Researcher: The target is an iron chaperone from Lactobacillaceae: MNAEILEYIDNISNAENRKKFKSIIDWTMTNYPKLDMRMAWNQPTFTDHGTFIVSYKSTIDHISVTSEVYTIQKFTKEIRNSGYKYGKMTYQIPYSENFDSKLLQTLIDFNISDKRDTTRFWRKNSDA

The starting design is an antibody Fv: VH: EVQLVQSGAEVKKPGESLKISCKGSGYSFTFYNMHWVRQAPGQRLEWMGSINTGNGKTAYNQKFKDRFVFSLDTSVSTAYLQISSLKAEDTAVYYCARDDFRGLAYWGQGTTVTVSS VL: DIQMTQSPSSVSASVGDRVTITCSASQGIDDFLNWYQQKPGKAPKLLIYHVDELESGVPSRFSGSGSGTDFTLTISSLQPEDFATYYCQYHDFKQVTFGGGTKLEIK

Folding the sequences together gives this model.
């Protein structure tokens, strides 16, 4: 694990939140060992062959999961069924809950597969 | 509705200091990083740096590493820019802007700072 | 550090004209290129992100293109409300750099 990312995790002051945030990072690394991990936007970010896959941010009361506009829109029903709040490119996992690994697998698997031939960092969203 | 509302115009003398506020509303403040952008009269936009609203970590443009300090009060959804030892060349409009990962999608109205002797 | 060079620095055009503004990066920047519009006394407004994606509410007469180091903003048929200053922006994980701006004036 990159030293910058270890420092990010170590700076989460609440010990239970730190453990939960570390667990989602560890889970991602274990289940997706081919992804590259780096700091971007001052948060842990995972890429595949140079293209964006998923990013995680810790706040006081939740983990923010960042994806792309298209991916959030495509899986909005599944995000709502997990009970998570969401925006255009993010959804939030409360620290009071365990993360829904099935939902996260769905988003990551889709991005890896759909972006397999992508040569740009960001997805080119189709019109509308 | 997402809004960023900045504190009002400032007229200062060289050597003084000031603190500009930027209050975010209509969204969860800690979800998105905040940027500060300067524009001197008739000049281009200059990126000053950013602050992670979730943990307070900053990234400064090297030009603005001295005298410029970003901070937060997340209990009132507010980012601050503090400028010390003001110089005449600090005369500018200062903007806060929210980073939406796609770009700086939402901007404050700007705070005009005039530094004159 | 990445430098962004815009051209032209200004352009005069008439309503209905097609206008192209260019932006060059000092090295390859992938698709980390955005465009902003700024009217006098106002904050900048995001128009286009990731080279060619229109921000919500931006008219379809605006388009972006390019790759690598060379990028363009095109306005296919100018409207009176389009007279403004346009900025390109490099936006990555560690830094943001704006171009010098292009002032679009009515002829």
């Amino acid at each position: 694990m990159n030293a910058e990312i270890l420092e990010y995790i170590d700076n989460i002051s609440n010990a239970e939140n730190r453990k939960k945030f570390k667990s989602i990072i560890d889970w991602t690394m274990t289940n997706y060992p081919k992804l590259d991990m780096r700091m971007a936007w001052n948060q842990p970010t995972f890429t595949d062959h140079g293209t964006f896959i998923v990013s995680y941010k810790s706040t006081i009361d939740h983990i923010s999961v960042t994806s792309e506009v298209y991916t959030i829109q495509k899986f909005t029903k599944e995000i709502r069924n997990s009970g998570y709040k969401y925006g255009k490119m993010t959804y939030q996992i409360p620290y009071s809950e365990n993360f829904d690994s099935k939902l996260l697998q769905t988003l990551i698997d889709f991005n890896i597969s759909d972006k397999r031939d992508t040569t740009r960092f960001w997805r080119k969203n189709s019109d509308a | 509705e997402v809004q960023l509302v900045q504190s009002g115009a400032e007229v200062k003398k060289p050597g003084e200091s000031l603190k500009i506020s930027c209050k975010g509303s209509g969204y969860s403040f800690t979800f998105y990083n905040m940027h500060w952008v300067r524009q001197a009269p008739g000049q281009r936009l200059e990126w000053m740096g950013s602050i992670n609203t979730g943990n307070g970590k900053t990234a400064y443009n090297q030009k603005f590493k001295d005298r410029f300090v970003f901070s937060l009060d997340t209990s009132v959804s507010t980012a601050y820019l503090q400028i010390s030892s003001l110089k005449a060349e600090d005369t500018a409009v200062y903007y806060c802007a929210r980073d939406d990962f796609r770009g700086l999608a939402y901007w404050g109205q700007g705070t005009t700072v005039t530094v004159s002797s | 550090d990445i430098q962004m060079t815009q051209s032209p620095s200004s352009v005069s055009a008439s309503v209905g004209d097609r206008v192209t503004i260019t932006c060059s990066a000092s090295q390859g920047i992938d698709d980390f290129l955005n465009w902003y519009q700024q009217k006098p006394g106002k904050a900048p407004k995001l128009l286009i992100y990731h080279v060619d994606e229109l921000e919500s509410g931006v008219p379809s007469r605006f388009s972006g293109s390019g790759s690598g180091t060379d990028f363009t903003l095109t306005i296919s048929s100018l409207q009176p409300e389009d007279f403004a200053t346009y900025y390109c922006q490099y936006h990555d994980f560690k830094q943001v750099t704006f171009g010098g701006g292009t002032k679009l004036e009515i002829k």

How does it sit?

Modeller: Every structure and effect here is predicted by computer, not measured. Numbering runs sequentially along each chain. Heavy-chain Phe101 rests against target Trp41, Thr66, Met89 and Thr90, while other heavy-chain loops hydrogen-bond to target Lys57. Light-chain aromatics meet target Phe121 and Trp122, and light-chain aspartates pair with target Arg120 and Lys124.

Researcher: What does heavy-chain alanine 105 to aspartate do to the strength of the complex?

Modeller: It is predicted to strengthen it, so this candidate becomes the parent sequence. Neither side chain at this CDR-H3 position contacts the target steadily. Light-chain Glu53 gains a hydrogen bond to target Asn125 and stops leaning on Lys124, but the contacts offer no clear explanation.

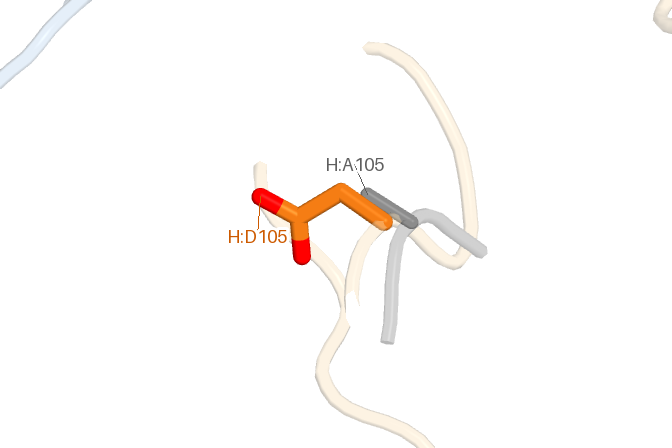
Heavy-chain alanine 105 to aspartate, with the old side chain gray, the new orange, and no target residue (otherwise blue) near enough to draw. Each close-up shows one of several predicted models, with close polar atoms joined by dashes; the description keeps to bonds found in a majority of the models.

Researcher: True or false: heavy-chain phenylalanine 101 to leucine loosens predicted binding.

Modeller: True. This CDR-H3 residue still reaches target Trp41 and Thr66 but loses Gln43, Met89 and Thr90. The broad ring probably covers a surface that leucine cannot span.

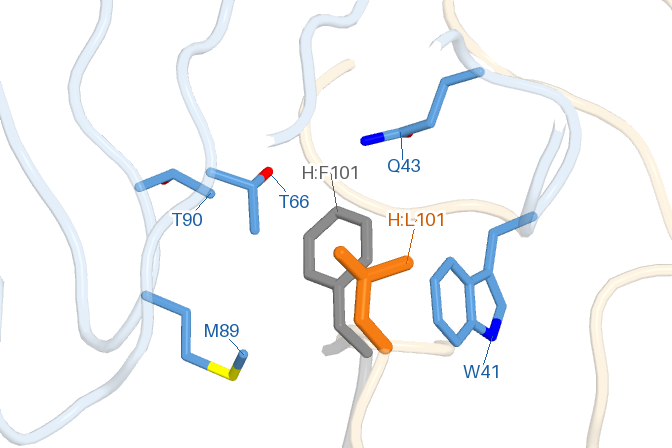
Heavy-chain phenylalanine 101 to leucine, with target Trp41, Gln43, Thr66, Met89 and Thr90.

Researcher: Does heavy-chain aspartate 100 to lysine leave less affinity than the parent sequence has?

Modeller: Yes, far less is predicted. The aspartate only grazes target Met89, and the candidate cannot be placed reliably. A positive charge near target Lys88 may be unwelcome.

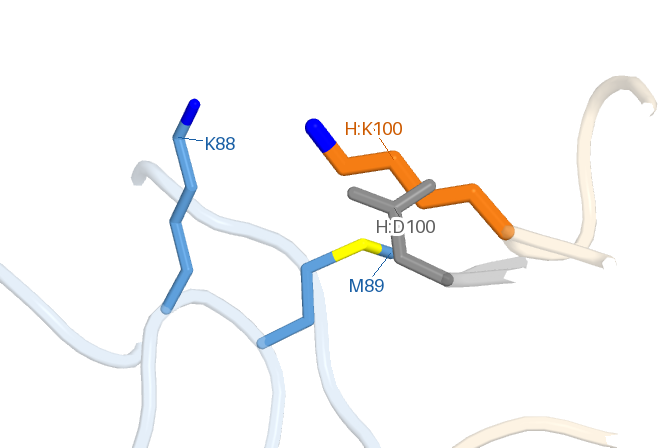
Heavy-chain aspartate 100 to lysine, with target Lys88 and Met89.

Researcher: What does heavy-chain phenylalanine 31 to tyrosine, in CDR-H1, do to binding?

Modeller: It greatly weakens modelled binding. Both rings lie against target His62 and Gln92, and tyrosine adds a hydrogen bond to that histidine, so the contacts don't explain the drop.

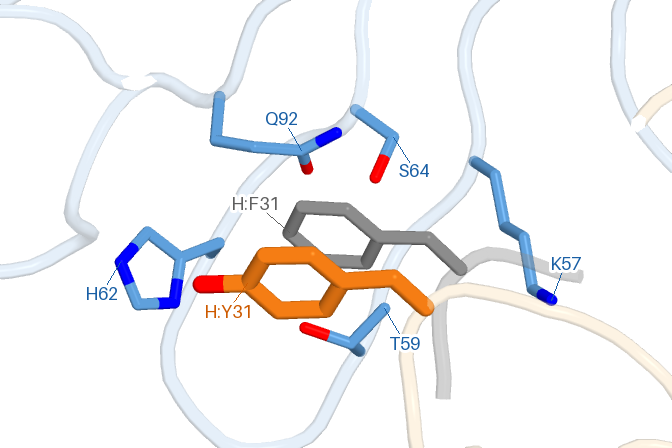
Heavy-chain phenylalanine 31 to tyrosine, with target His62 and Gln92.

Researcher: How does the complex fare with heavy-chain phenylalanine 31 to glutamate, asparagine 33 to aspartate and arginine 102 to isoleucine?

Modeller: It is computed to be much weaker, with no dependable pose. In the parent sequence, the phenylalanine meets target His62 and Gln92, the asparagine hydrogen-bonds to target Lys57, and the arginine touches target Met89. No single mutation can be blamed.

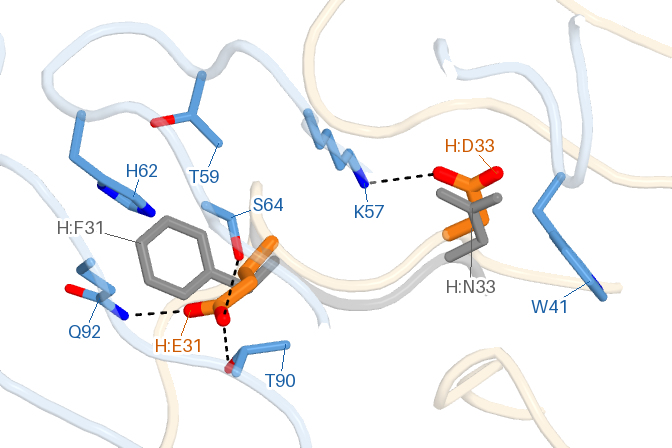
Heavy-chain phenylalanine 31 to glutamate and asparagine 33 to aspartate, with target Lys57, His62 and Gln92.

Researcher: True or false: heavy-chain asparagine 55 to serine, with light-chain phenylalanine 32 and glutamate 53 both to isoleucine, binds less tightly.

Modeller: True, by a wide predicted margin, and its placement is uncertain. The asparagine only brushes target Tyr8, whereas the ring lies against target Phe121 and Trp122 and the glutamate hydrogen-bonds to target Asn125. Isoleucine is neither aromatic nor polar, which may matter.

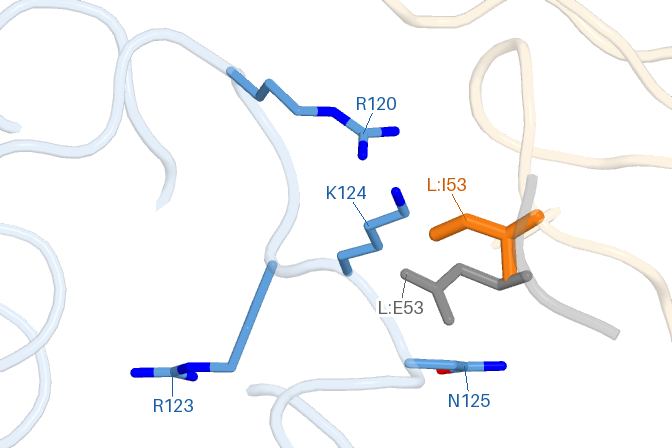
Light-chain glutamate 53 to isoleucine, with target Arg120, Lys124 and Asn125.

Researcher: Is less affinity retained with heavy-chain glycine 54 to serine, in CDR-H2?

Modeller: Yes, less is expected. Glycine skims target Lys57, Ser58 and Thr59, while serine hydrogen-bonds to the target's Ser58 backbone and presses on Thr59. Perhaps glycine's backbone freedom outweighs those added contacts.

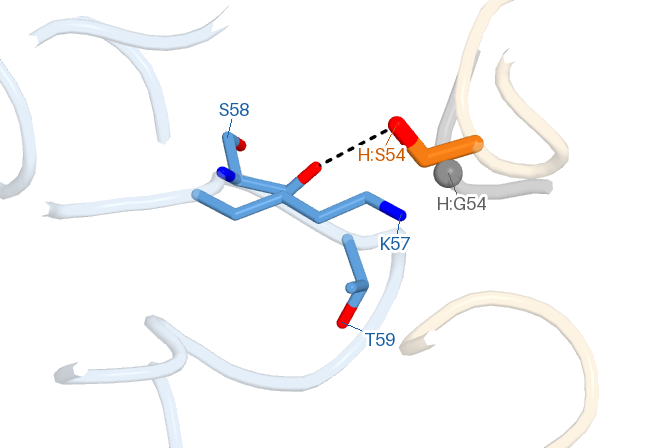
Heavy-chain glycine 54 to serine, with target Lys57, Ser58 and Thr59.

Researcher: How does light-chain histidine 91 to asparagine, in CDR-L3, affect binding?

Modeller: It greatly strengthens predicted binding and joins heavy-chain Asp105 in the parent sequence. Either residue merely grazes target Trp41, but the pose shifts. Heavy-chain Phe31 leaves target His62 for Lys85, Tyr86 and Gly87, and heavy-chain Thr30 releases target Lys57 and Thr59. The benefit appears indirect.

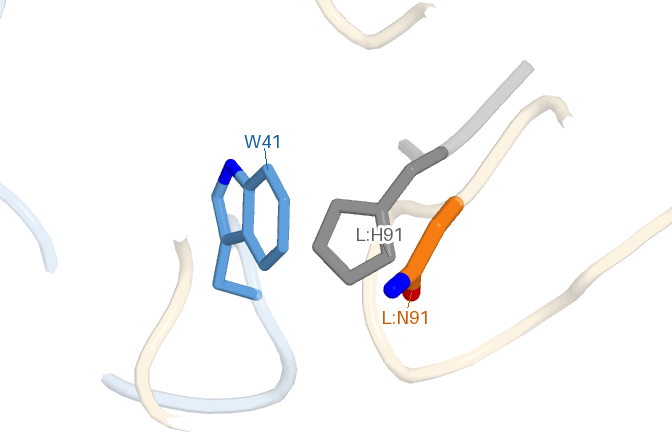
Light-chain histidine 91 to asparagine, with target Trp41.

Researcher: What does light-chain aspartate 52 to proline, in CDR-L2, do to the complex?

Modeller: It weakens it sharply in the prediction. Salt bridges to target Arg120 and Lys124 give way to simple contact with the arginine. This basic patch probably favors an acid, and proline may also strain the loop.

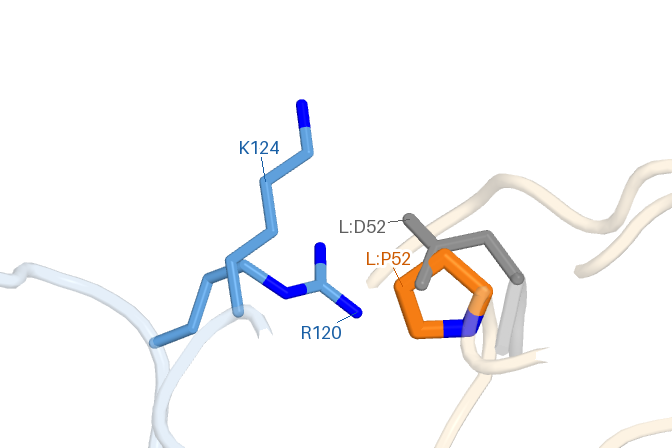
Light-chain aspartate 52 to proline, with target Arg120 and Lys124.

Researcher: True or false: binding loosens with heavy-chain glycine 54 to serine plus light-chain aspartate 30 to glutamate and phenylalanine 32 to asparagine.

Modeller: True, and the predicted loss is large. Serine touches target Thr59 but lacks glycine's backbone hydrogen bond to target Ile60. Glutamate turns a faint contact with target Arg38 into a salt bridge. Asparagine hydrogen-bonds to target Trp122, giving up the ring's packing against target Trp41, Phe121 and Trp122. The new polar contacts apparently cannot cover the combined losses.

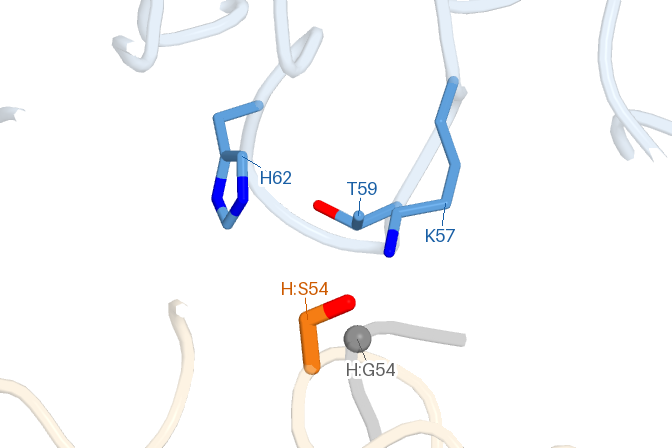
Heavy-chain glycine 54 to serine, with target Lys57, Thr59 and His62.

Researcher: Does a candidate with heavy-chain glycine 54 to leucine, heavy-chain aspartate 100 to isoleucine and light-chain aspartate 31 to leucine retain less affinity?

Modeller: Yes, far less as modelled, and no trustworthy pose emerges. In the parent sequence, light-chain Asp31 forms a salt bridge with target Arg120 and hydrogen-bonds to the target's Trp122 backbone. A leucine side chain can do neither, though the heavy-chain mutations may also contribute.

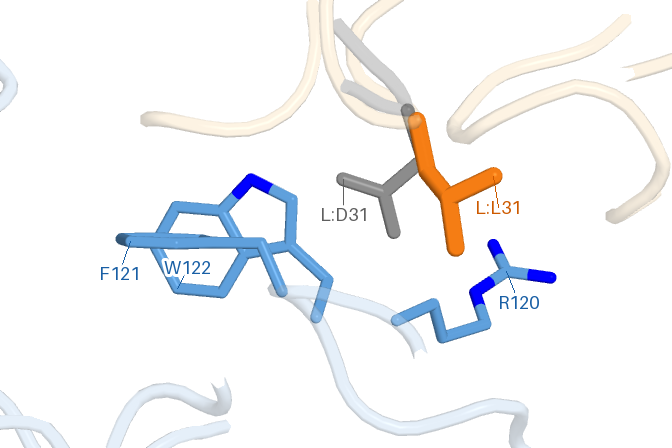
Light-chain aspartate 31 to leucine, overlaid on the earlier pose, with target Arg120, Phe121 and Trp122.

Researcher: What happens to binding with heavy-chain aspartate 100 to phenylalanine plus light-chain aspartate 31 to glycine and glutamate 53 to aspartate?

Modeller: Predicted binding falls steeply, leaving the pose unresolved. Acids disappear beside target Lys88 and Arg120, and the one reaching target Asn125 shortens. Poorer charge matching is plausible, but the effects cannot be separated.

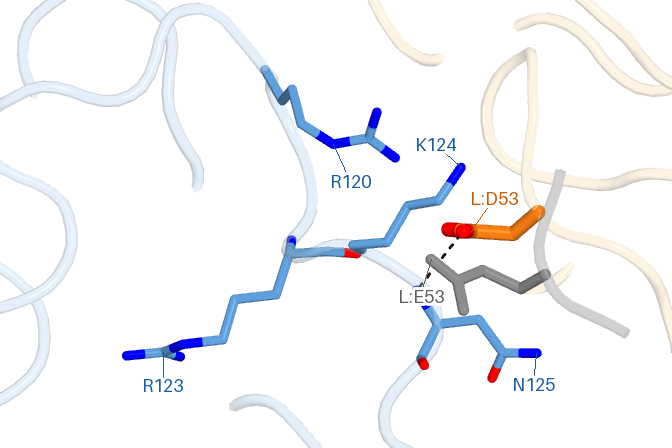
Light-chain glutamate 53 to aspartate, with target Arg120, Lys124 and Asn125.

Researcher: What does heavy-chain phenylalanine 31 to aspartate do to the strength of the complex?

Modeller: It is predicted to weaken it greatly. Packing against target Lys85, Tyr86, Gly87, Thr90 and Gln92 is exchanged for hydrogen bonds to His62, Ser64 and Gln92. The pose shifts, and heavy-chain Gly54 and Asn55 lose their bonds to the target backbone. The exchange seems unfavorable in this parent sequence.

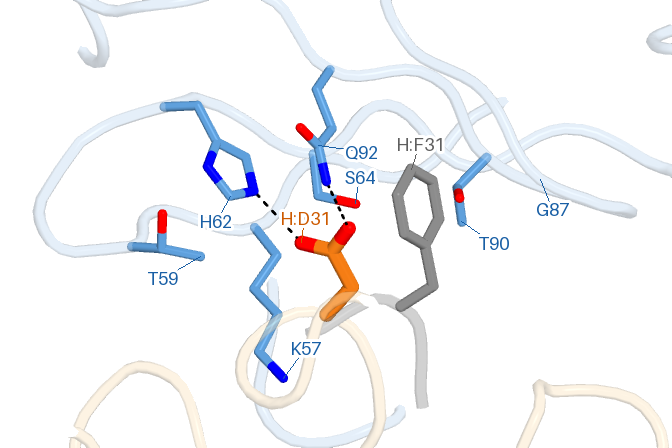
Heavy-chain phenylalanine 31 to aspartate, with target His62, Ser64, Gly87, Thr90 and Gln92.

Researcher: True or false: heavy-chain phenylalanine 31 to aspartate, with light-chain valine 51 to alanine and glutamine 95 to proline, binds less tightly than the parent sequence.

Modeller: False; it is predicted to bind more tightly, and all three mutations carry forward. The pose again shifts, and the aspartate replaces the ring's packing with the same hydrogen bonds, now also bonding to and resting on target Thr90. The alanine just brushes target Arg120, and light-chain position 95 has no steady contact before or after. Since aspartate alone fares poorly, one or both light-chain mutations presumably help, perhaps by adjusting loop shape.

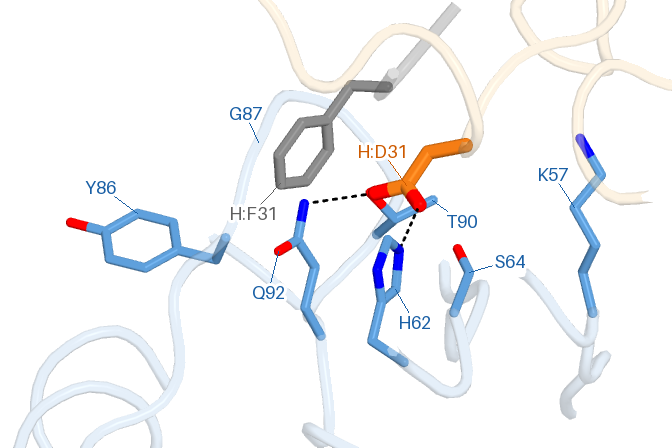
Heavy-chain phenylalanine 31 to aspartate, with target His62, Ser64, Tyr86, Thr90 and Gln92.

Researcher: Is affinity lower with heavy-chain glycine 54 to glutamine and asparagine 55 to tryptophan, plus light-chain glutamate 53 to isoleucine?

Modeller: Yes, computed affinity is far lower, without a reliable pose. The glutamate now forms salt bridges with target Arg120 and Lys124, which isoleucine cannot. The heavy-chain residues touch the target only lightly, and added bulk might crowd their loop.

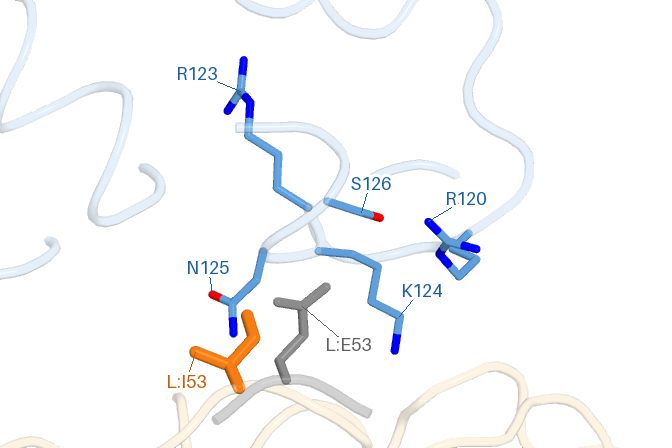
Light-chain glutamate 53 to isoleucine, with target Arg120, Lys124, Asn125 and Ser126.

Researcher: Which design comes out best overall?

Modeller: The one carrying heavy-chain Asp31 and Asp105 with light-chain Ala51, Asn91 and Pro95: VH: EVQLVQSGAEVKKPGESLKISCKGSGYSFTDYNMHWVRQAPGQRLEWMGSINTGNGKTAYNQKFKDRFVFSLDTSVSTAYLQISSLKAEDTAVYYCARDDFRGLDYWGQGTTVTVSS VL: DIQMTQSPSSVSASVGDRVTITCSASQGIDDFLNWYQQKPGKAPKLLIYHADELESGVPSRFSGSGSGTDFTLTISSLQPEDFATYYCQYNDFKPVTFGGGTKLEIK

It is predicted to bind far better than the start, with a confidently modelled interface.

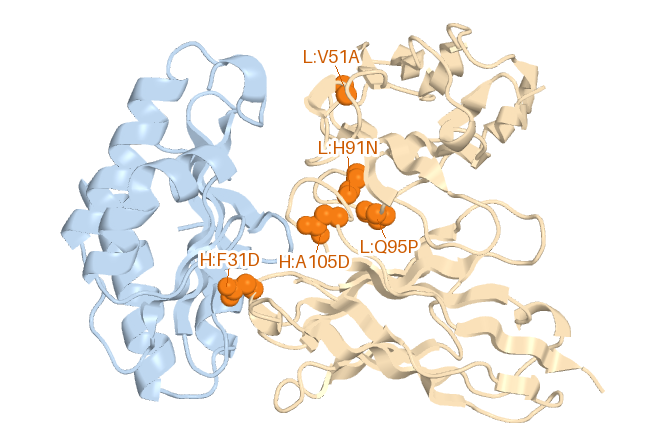
The final complex, with the target pale blue, the binder pale orange and side chains that differ from the start as orange spheres.

Researcher: What does this target want from a binder?

Modeller: The predictions favor acids facing its basic residues. Light-chain Asp31, Asp52 and Glu53 serve the target's Arg120 and Lys124 patch, while heavy-chain Asp100 and Asp105 and light-chain Glu55 end up paired with target Lys88. They also favor aromatic rings, with heavy-chain Phe101 and light-chain Phe32, His50 and Phe93 covering the surface around target Trp41, Phe121 and Trp122. Heavy-chain Asp31 suits the polar strands around target His62 and Gln92, but only alongside its accompanying light-chain mutations. Light-chain position 91 prefers asparagine to histidine despite scant contact.

The predictions argue against shrinking heavy-chain Phe101, enlarging heavy-chain Gly54, reversing the charge of heavy-chain Asp100 or stripping acids from the light-chain loops. An extra hydrogen bond alone is no assurance of better predicted binding.